Varying a nanobody against exodeoxyribonuclease III

The target is exodeoxyribonuclease III from Pseudomonadota: MKLATWNVNSLTVRIGQVEDWIKKSQPDLLLLQETKQENIKFPHEAISALGYHAIHNGQKTYNGVAIISKYELFDIQNNIPDFEDEQKRLIAATINTDYGKIRIVCVYVPNGQSVDSEKYHYKLDWLKHFTLWLKNEMVSFPDIIIAGDFNIAPQDIDCHDPEAWKNNILVSPKEREAFQKIIDLGLSDNFRVINPSEIQYSWWDYRMAGFRRNLGMRIDHILTNNNITDKTTNSVIDKEPRKSERPSDHTPVIIEF

The starting nanobody, numbered sequentially along its chain, is: QVQLVESGGGVVQPGRSLRLSCAASGFEFSDKRMGWYRQAPGKQRELVARIHADKSIPNYADSVKGRFTISRDNSKNTMYLQMNSLKPEDTAVYYCAATPGKAYSLGFAYWGQGTQVTVSS

Co-folded model of the target and the binder:
Amino acid sequence: MKLATWNVNSLTVRIGQVEDWIKKSQPDLLLLQETKQENIKFPHEAISALGYHAIHNGQKTYNGVAIISKYELFDIQNNIPDFEDEQKRLIAATINTDYGKIRIVCVYVPNGQSVDSEKYHYKLDWLKHFTLWLKNEMVSFPDIIIAGDFNIAPQDIDCHDPEAWKNNILVSPKEREAFQKIIDLGLSDNFRVINPSEIQYSWWDYRMAGFRRNLGMRIDHILTNNNITDKTTNSVIDKEPRKSERPSDHTPVIIEF
Amino acid sequence: QVQLVESGGGVVQPGRSLRLSCAASGFEFSDKRMGWYRQAPGKQRELVARIHADKSIPNYADSVKGRFTISRDNSKNTMYLQMNSLKPEDTAVYYCAATPGKAYSLGFAYWGQGTQVTVSS
Repeated sequence: MKLATWNVNSLTVRIGQVEDWIKKSQPDLLLLQETKQENIKFPHEAISALGYHAIHNGQKTYNGVAIISKYELFDIQNNIPDFEDEQKRLIAATINTDYGKIRIVCVYVPNGQSVDSEKYHYKLDWLKHFTLWLKNEMVSFPDIIIAGDFNIAPQDIDCHDPEAWKNNILVSPKEREAFQKIIDLGLSDNFRVINPSEIQYSWWDYRMAGFRRNLGMRIDHILTNNNITDKTTNSVIDKEPRKSERPSDHTPVIIEF
Repeated sequence: QVQLVESGGGVVQPGRSLRLSCAASGFEFSDKRMGWYRQAPGKQRELVARIHADKSIPNYADSVKGRFTISRDNSKNTMYLQMNSLKPEDTAVYYCAATPGKAYSLGFAYWGQGTQVTVSS
């Protein structure tokens, strides 16, 4: 199976690039973040014409997450239960495969803006409630994939200049601790398991020629339970969409299992 | 102190075989996931094969499927890689690796020093 995650930084702008990528890559699942559309605006007909099912949890202007799938989607969950939040940052569903049920969780973790800001505290609180919910979810769904934009570079190898970024947003100790608590539930960072020493990023600032200069961060991740990780044969970052005329600042991250 | 020590590397002609061993000490070997990785000159370290603690079906890179066999002997704290039908593109330093605990977490935590395999005519 091939699963990808992609922060598209507006689906209105990038639907053509998404369609082209689906046609070339032929994923079984594609998880989107920052769709920036209300549910009524989501291009269900375009996605259906490609032979895919889709669910969307979106809002006007900001945020928004979607699951695009060759499989029918069941047990749909929007946002973290028991956490009152207007921001559309999570959608989950279950698929039935020849190998059994798999829980699919698409996330857009808050960016946090800057350390000790109100948005940073919201990010940490969101991660705390997410982790509590995910712990219970993993009891019900022993085969699970969590993928999306985590807005956290887990280790220094995931940052282009870890000394310059030390203690800053995306790499601060509390963010990395929150990420580690998610991992400690029994999950694995597939990219790093497959590619232990590869220096690759999933995001580059638009400014200052960040992509051409390779000034990036690996903040888009696919986490799986150990059973799925044992079956994972490939984990890659597809940088070709970042070379487009009007690219997202993120690029697709893929596992094959 | 955790140690992983590879052995069995060497220089061989194409089509020949080698058997690599990884002797492990300083941790509970029987509950770790283990793997073989290789690094050719000028390339990134890449997965060759992985094996579960319970010796379930191992995972292989496509480039070695059908030629290489990974195994483990928990009574000897040793992992093996049987490499058959060797090709020049198999030339690399081969590393054994172990997970930090029962899970992969953020990747493999323990690595050996490596053993050189050279396949040349």

Every structure and every effect on binding described here is computed, not measured.

What happens if the binder takes H52G, Y104T and S105A together? Its His52 grazes target Asp230, while in its CDR3 loop Tyr104 lies against target Val193, Thr229 and Asp230, hydrogen-bonding to the last, and Ser105 pairs backbones with target Asp189. The variant scores far below the start, which remains the baseline. No reliable binding pose emerges, perhaps because threonine cannot cover the surface that the ring does.

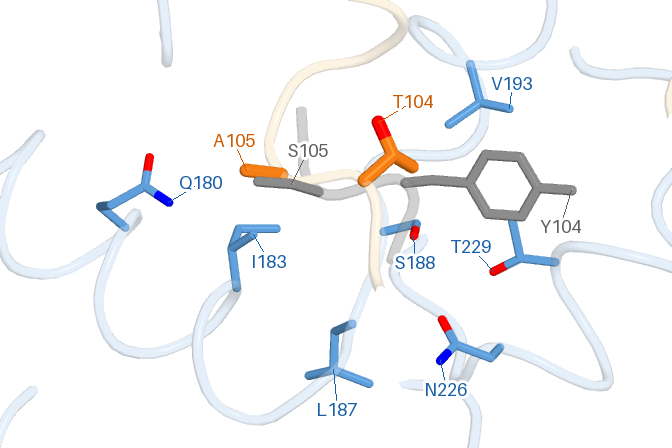
Y104T and S105A near target Ile183, Val193 and Thr229, with old side chains gray, new ones orange and target residues blue. In every panel, a dashed line is a polar contact in that particular model; some don't hold up in repeat predictions, and the text doesn't count them.

What about S105Y alone, at the serine whose backbone bonds to target Asp189? This scores above the baseline and replaces it. Binder Tyr105 keeps that bond, adds a backbone hydrogen bond with target Ser188 and rests against target Ile183. Covering that nonpolar helix residue with a ring probably helps.

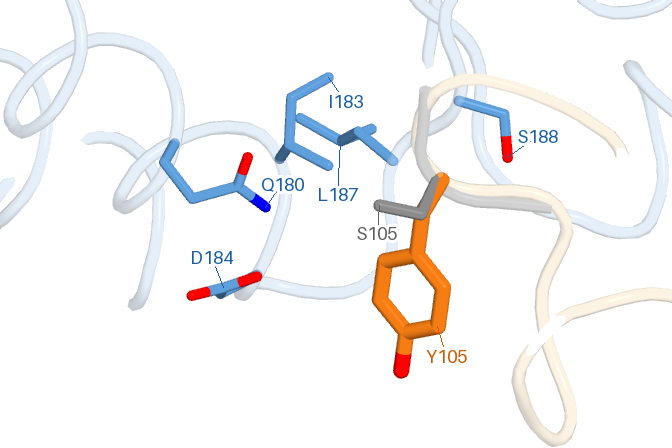
S105Y beside target Ile183, Asp184 and Ser188.

How do the neighboring swaps Y104K, Y105A and L106I fare? Binder Tyr104 covers target Val193, Thr229 and Asp230, Tyr105 meets target Ile183, and Leu106 touches target Gln155 and Ile183. The round scores far below the baseline, with no dependable placement on the target. Losing both rings could strip away much of the loop's packing, though the leucine swap may matter too.

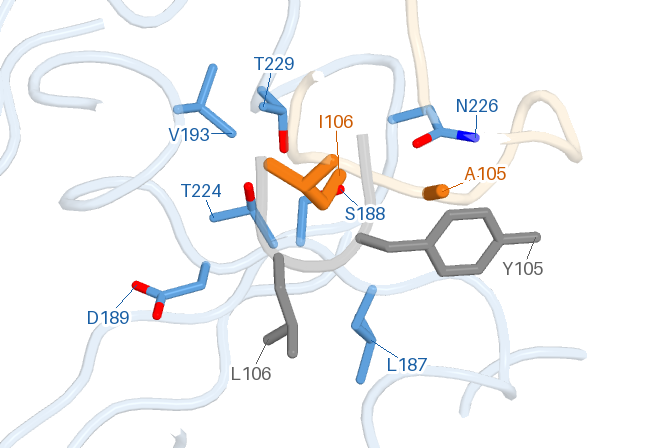
L106I and Y105A, overlaid on the earlier pose, near target Leu187, Ser188 and Asp189.

Where do A103G, Y105S and G107W lead? Binder Ala103 brushes target Asn226, Tyr105 leans on target Ile183, and Gly107 sits just within reach of target Arg192 and Val193. Together they score far below the baseline. The model cannot settle on a complex, and one possible cause is that tryptophan needs room where glycine needs almost none.

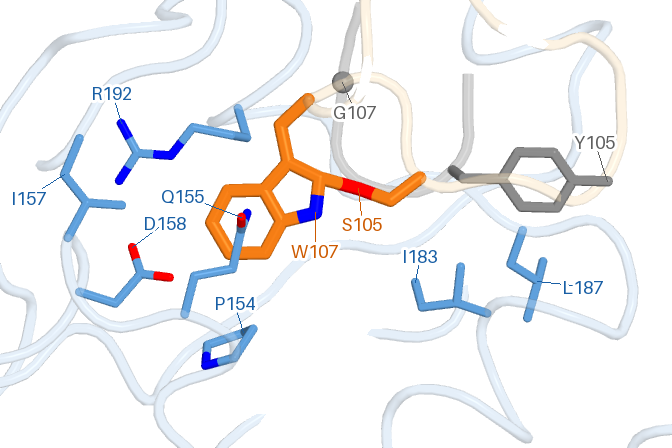
G107W and Y105S, overlaid on the earlier pose, near target Gln155, Ile183 and Arg192.

What if the swaps are D31S, Y105A and L106G? Binder Asp31 has no lasting contact, whereas Tyr105 and Leu106 share target Ile183, the leucine also reaching target Gln155. This design scores far below the baseline, and its pose is uncertain. Trimming both large side chains plausibly leaves the target's isoleucine uncovered.

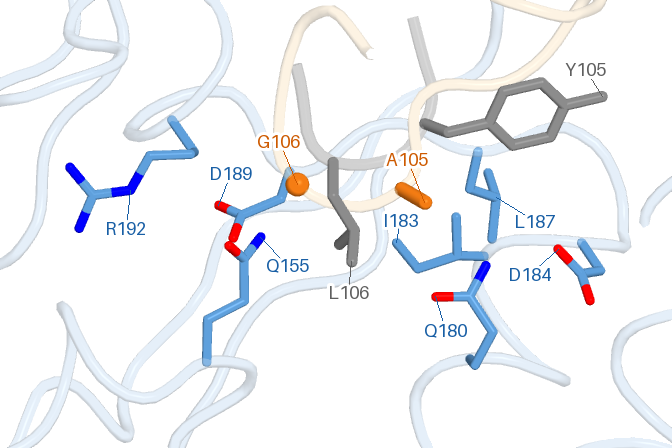
L106G and Y105A beside target Gln155, Ile183 and Asp189.

And N59H, A103D and G107V? Binder Asn59, in CDR2, hydrogen-bonds to the target backbone at Asp230, Lys231 and Thr232. Binder Ala103 skims target Asn226, and Gly107 skims target Arg192 and Val193. The combination scores far below the baseline and gives no trustworthy contacts. Broken hydrogen bonds, an added negative charge near target aspartates, or crowding by valine could each contribute.

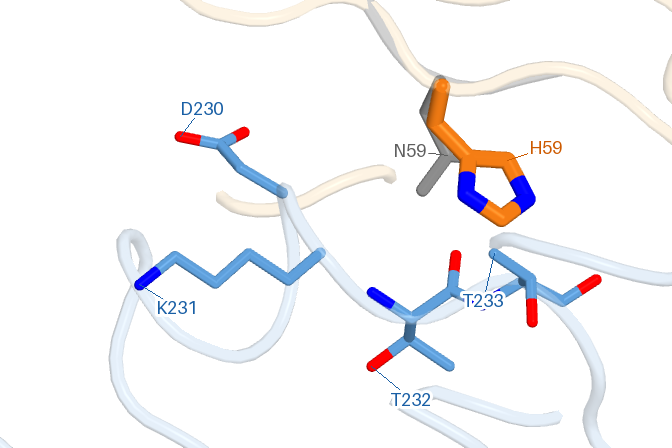
N59H, overlaid on the earlier pose, near target Asp230, Lys231 and Thr232.

What comes of E28T, A103G and Y105S? Binder Glu28 makes no steady contact, Ala103 lightly meets target Asn226, and Tyr105 covers target Ile183. The result scores far above the baseline, and all three swaps carry forward. Binder Thr28 and Gly103 touch no more than their predecessors, and Ser105 keeps only the bond to target Asp189. Nearby, binder Tyr104 and Leu106 gain backbone hydrogen bonds to target Asn226 and Gln155 respectively, while binder Asn59 loses its bonds to target Lys231 and Thr232.

Glycine may let the loop settle differently, but no single swap can take the credit. Since A103G and Y105S also accompany G107W in the fourth round, suspicion there now falls on the tryptophan.

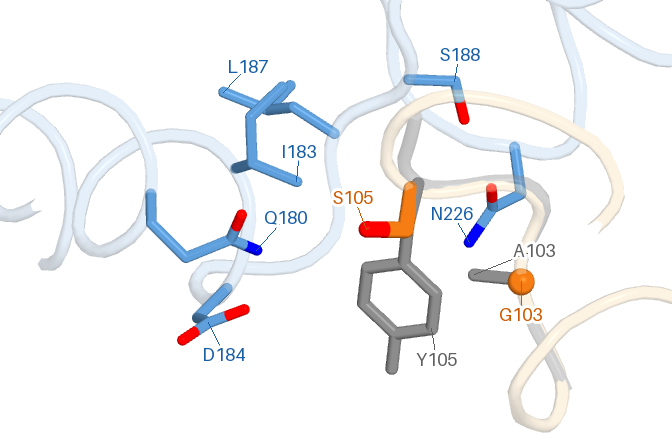
Y105S and A103G beside target Ile183, Ser188 and Asn226.

How does the binder respond to R33K, R50W and Y104I? Its Arg33 forms a salt bridge with target Asp230, its Arg50 bonds to the backbone of target Thr229 and Thr232, and its Tyr104 nestles among target Ser188, Val193, Asn226, Thr229 and Asp230. It scores far below the baseline, without a credible pose. Lysine keeps the charge, but the three replacements probably cannot rebuild the hydrogen bonds around this target helix.

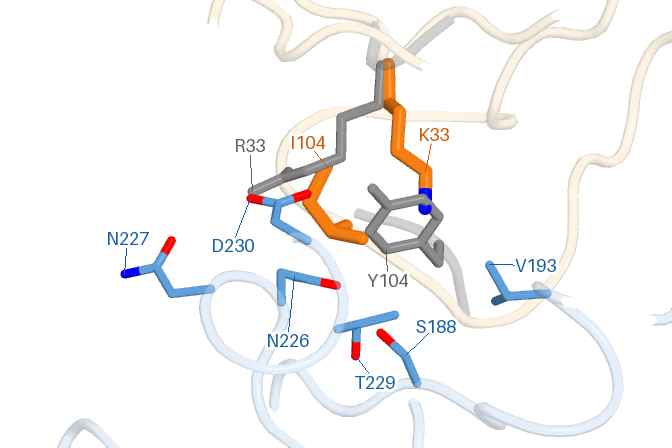
Y104I and R33K, overlaid on the earlier pose, near target Val193, Asn226 and Asp230.

What does L106I do by itself? Binder Leu106 fits against target Gln155, Phe179 and Ile183, with a backbone hydrogen bond to the glutamine. This lone swap scores far below the baseline and leaves the complex unresolved. Isoleucine is just as large and similarly nonpolar, so shape is the likely issue: branching next to the backbone may spoil the fit or the loop's conformation.

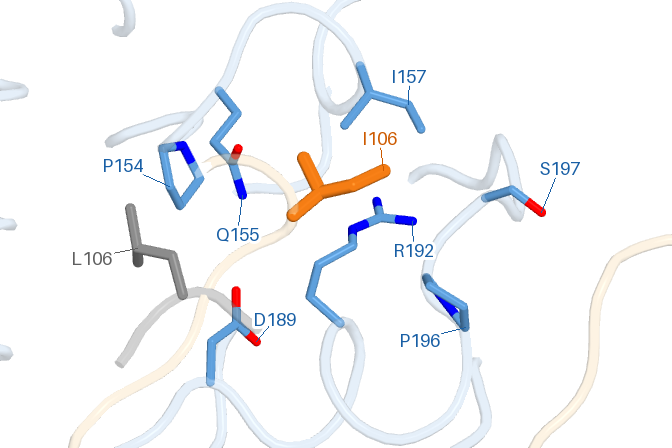
L106I, overlaid on the earlier pose, near target Gln155, Asp189 and Arg192.

Suppose the round brings Y104T, S105F and F108W: what then? Binder Tyr104 hydrogen-bonds to target Asn226 and Asp230, Ser105 pairs with target Asp189, and Phe108 only brushes target Val193. The variant scores far below the baseline, and no firm pose is found. Position 105 has already accepted a ring, so losing Tyr104 or enlarging residue 108 seems the likelier cause.

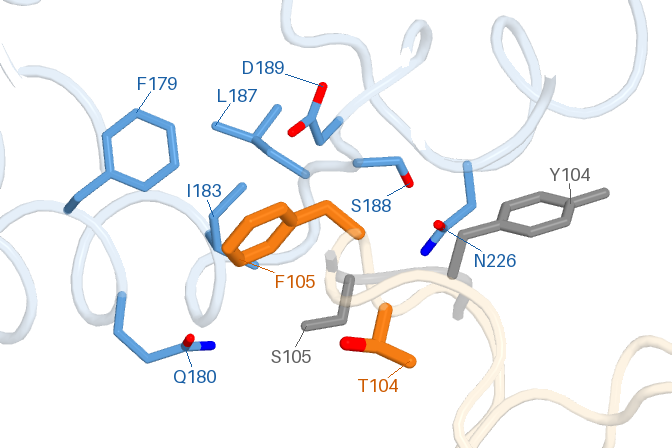
Y104T and S105F, overlaid on the earlier pose, near target Ile183, Asp189 and Asn226.

Where do R50H, Y104D and L106S land? Binder Arg50 reaches the backbone of target Thr229 and Thr232, Tyr104 bonds to target Asp230, and Leu106 contacts target Gln155, Phe179 and Ile183. They score far below the baseline, with no convincing arrangement of the two proteins. The new aspartate may repel target Asp230, while histidine lacks arginine's reach and serine lacks leucine's nonpolar bulk.

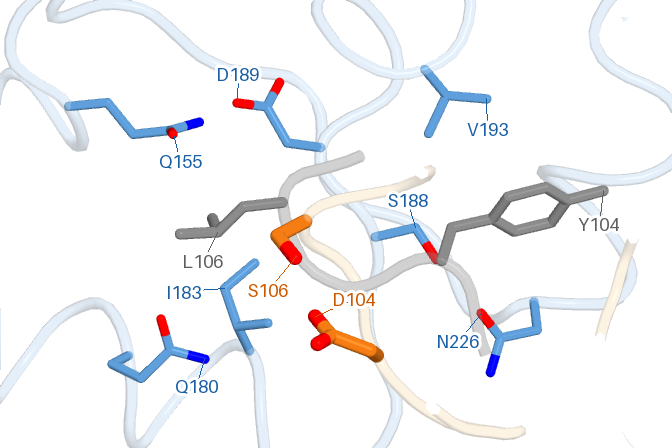
Y104D and L106S, overlaid on the earlier pose, near target Gln155, Ile183 and Val193.

What is the effect of G103P, where the binder's glycine makes only glancing contact with target Asn226? Proline scores far below the baseline, and the binder cannot be placed reliably. So faint a contact hardly explains this. More likely, proline's ring restricts the backbone just ahead of binder Tyr104.

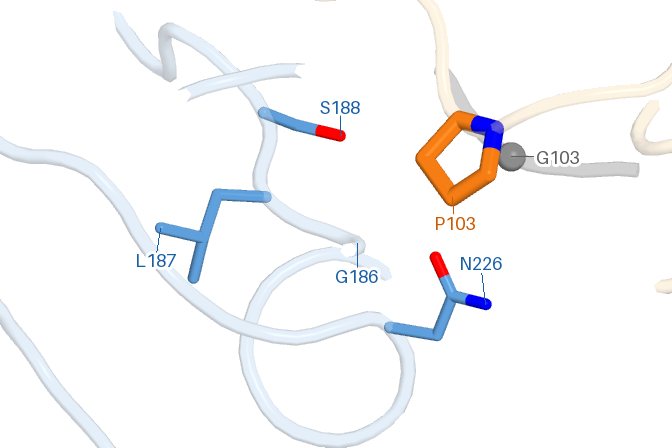
G103P beside target Gly186, Leu187, Ser188 and Asn226.

How about K55G, I57K and S105Y? Binder Lys55 and Ile57, both in CDR2, have no persistent contacts, and Ser105 holds its backbone bond to target Asp189. This set scores above the baseline and is kept. Binder Lys57 now forms a salt bridge with target Asp230 and a hydrogen bond with target Asn227, Tyr105 lies against target Ile183 and Asp184, and Gly55 has no steady partner. Binder Asn59 regains its bond to target Thr232, while Leu106 loses its backbone bond to target Gln155. Both the charge pairing and the ring's packing plausibly help, though this round does not separate them.

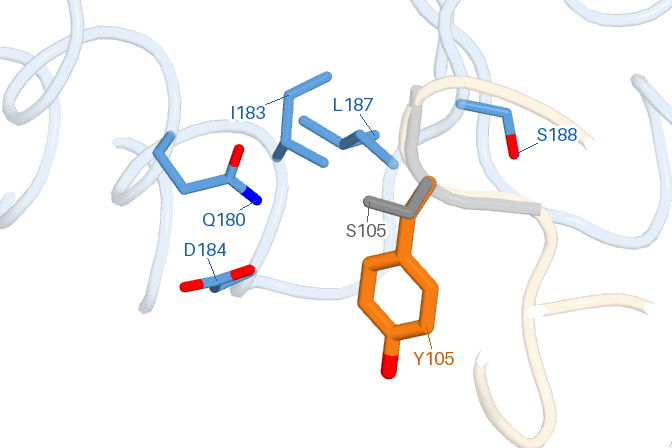
S105Y beside target Gln180, Ile183 and Asp184.

What follows from N59G, Y104W and Y105A? Binder Asn59 bonds to the backbone of target Asp230 and Thr232, Tyr104 to target Asn226 and Asp230, and Tyr105 covers target Ile183 and Asp184. The design scores far below the baseline, with no clear pose. Tryptophan is aromatic but larger than tyrosine and lacks its hydroxyl, which may compound the loss of the other two side chains.

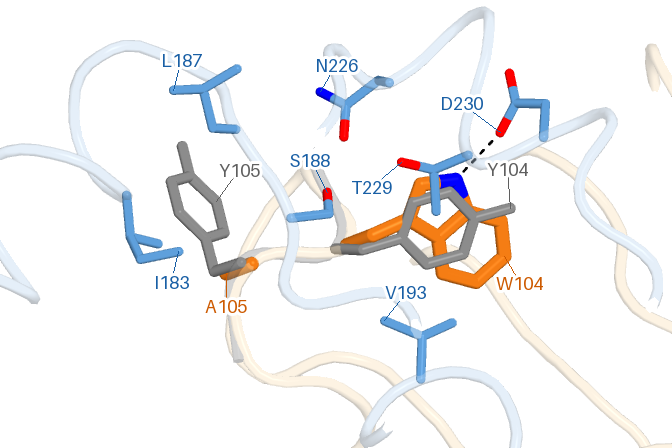
Y104W and Y105A beside target Ile183, Val193 and Asp230.

The best design of the series comes from the thirteenth round, carries E28T, K55G, I57K, A103G and S105Y, and scores far above the start: QVQLVESGGGVVQPGRSLRLSCAASGFTFSDKRMGWYRQAPGKQRELVARIHADGSKPNYADSVKGRFTISRDNSKNTMYLQMNSLKPEDTAVYYCAATPGKGYYLGFAYWGQGTQVTVSS

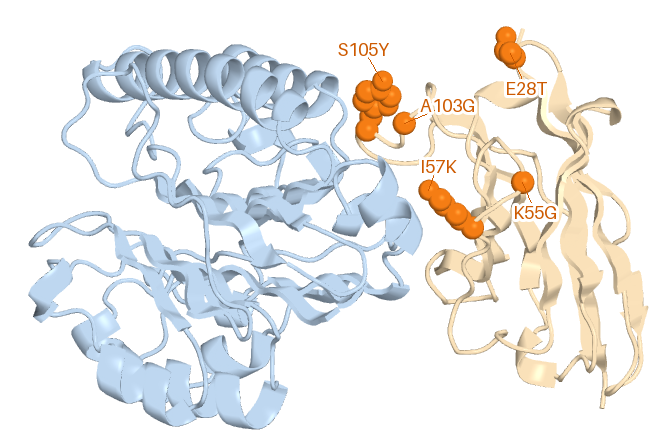
The whole final complex, with the target pale blue, the binder pale orange and side chains that differ from the start as orange spheres.

So what does this target want from a binder? The predictions favor a CDR3 with Tyr104 against target Val193, Asn226, Thr229 and Asp230, and Leu106 against target Gln155, Phe179 and Ile183. Between them, residue 105 pairs backbones with target Asp189, where serine serves and tyrosine adds packing. They also favor positive binder side chains, Arg33 and Lys57, around target Asp230, with binder Arg50 and Asn59 hydrogen-bonding to the nearby target backbone. The binder's framework residues Tyr37, Arg45 and Trp111 gather on target Pro196, though no round tests them.

The clearest things to avoid in the binder are isoleucine at 106 and proline at 103, each predicted to be very costly alone. Evidence from combined swaps is less direct, but it favors keeping glycine at 103 and 107 and leaving Tyr104 in place.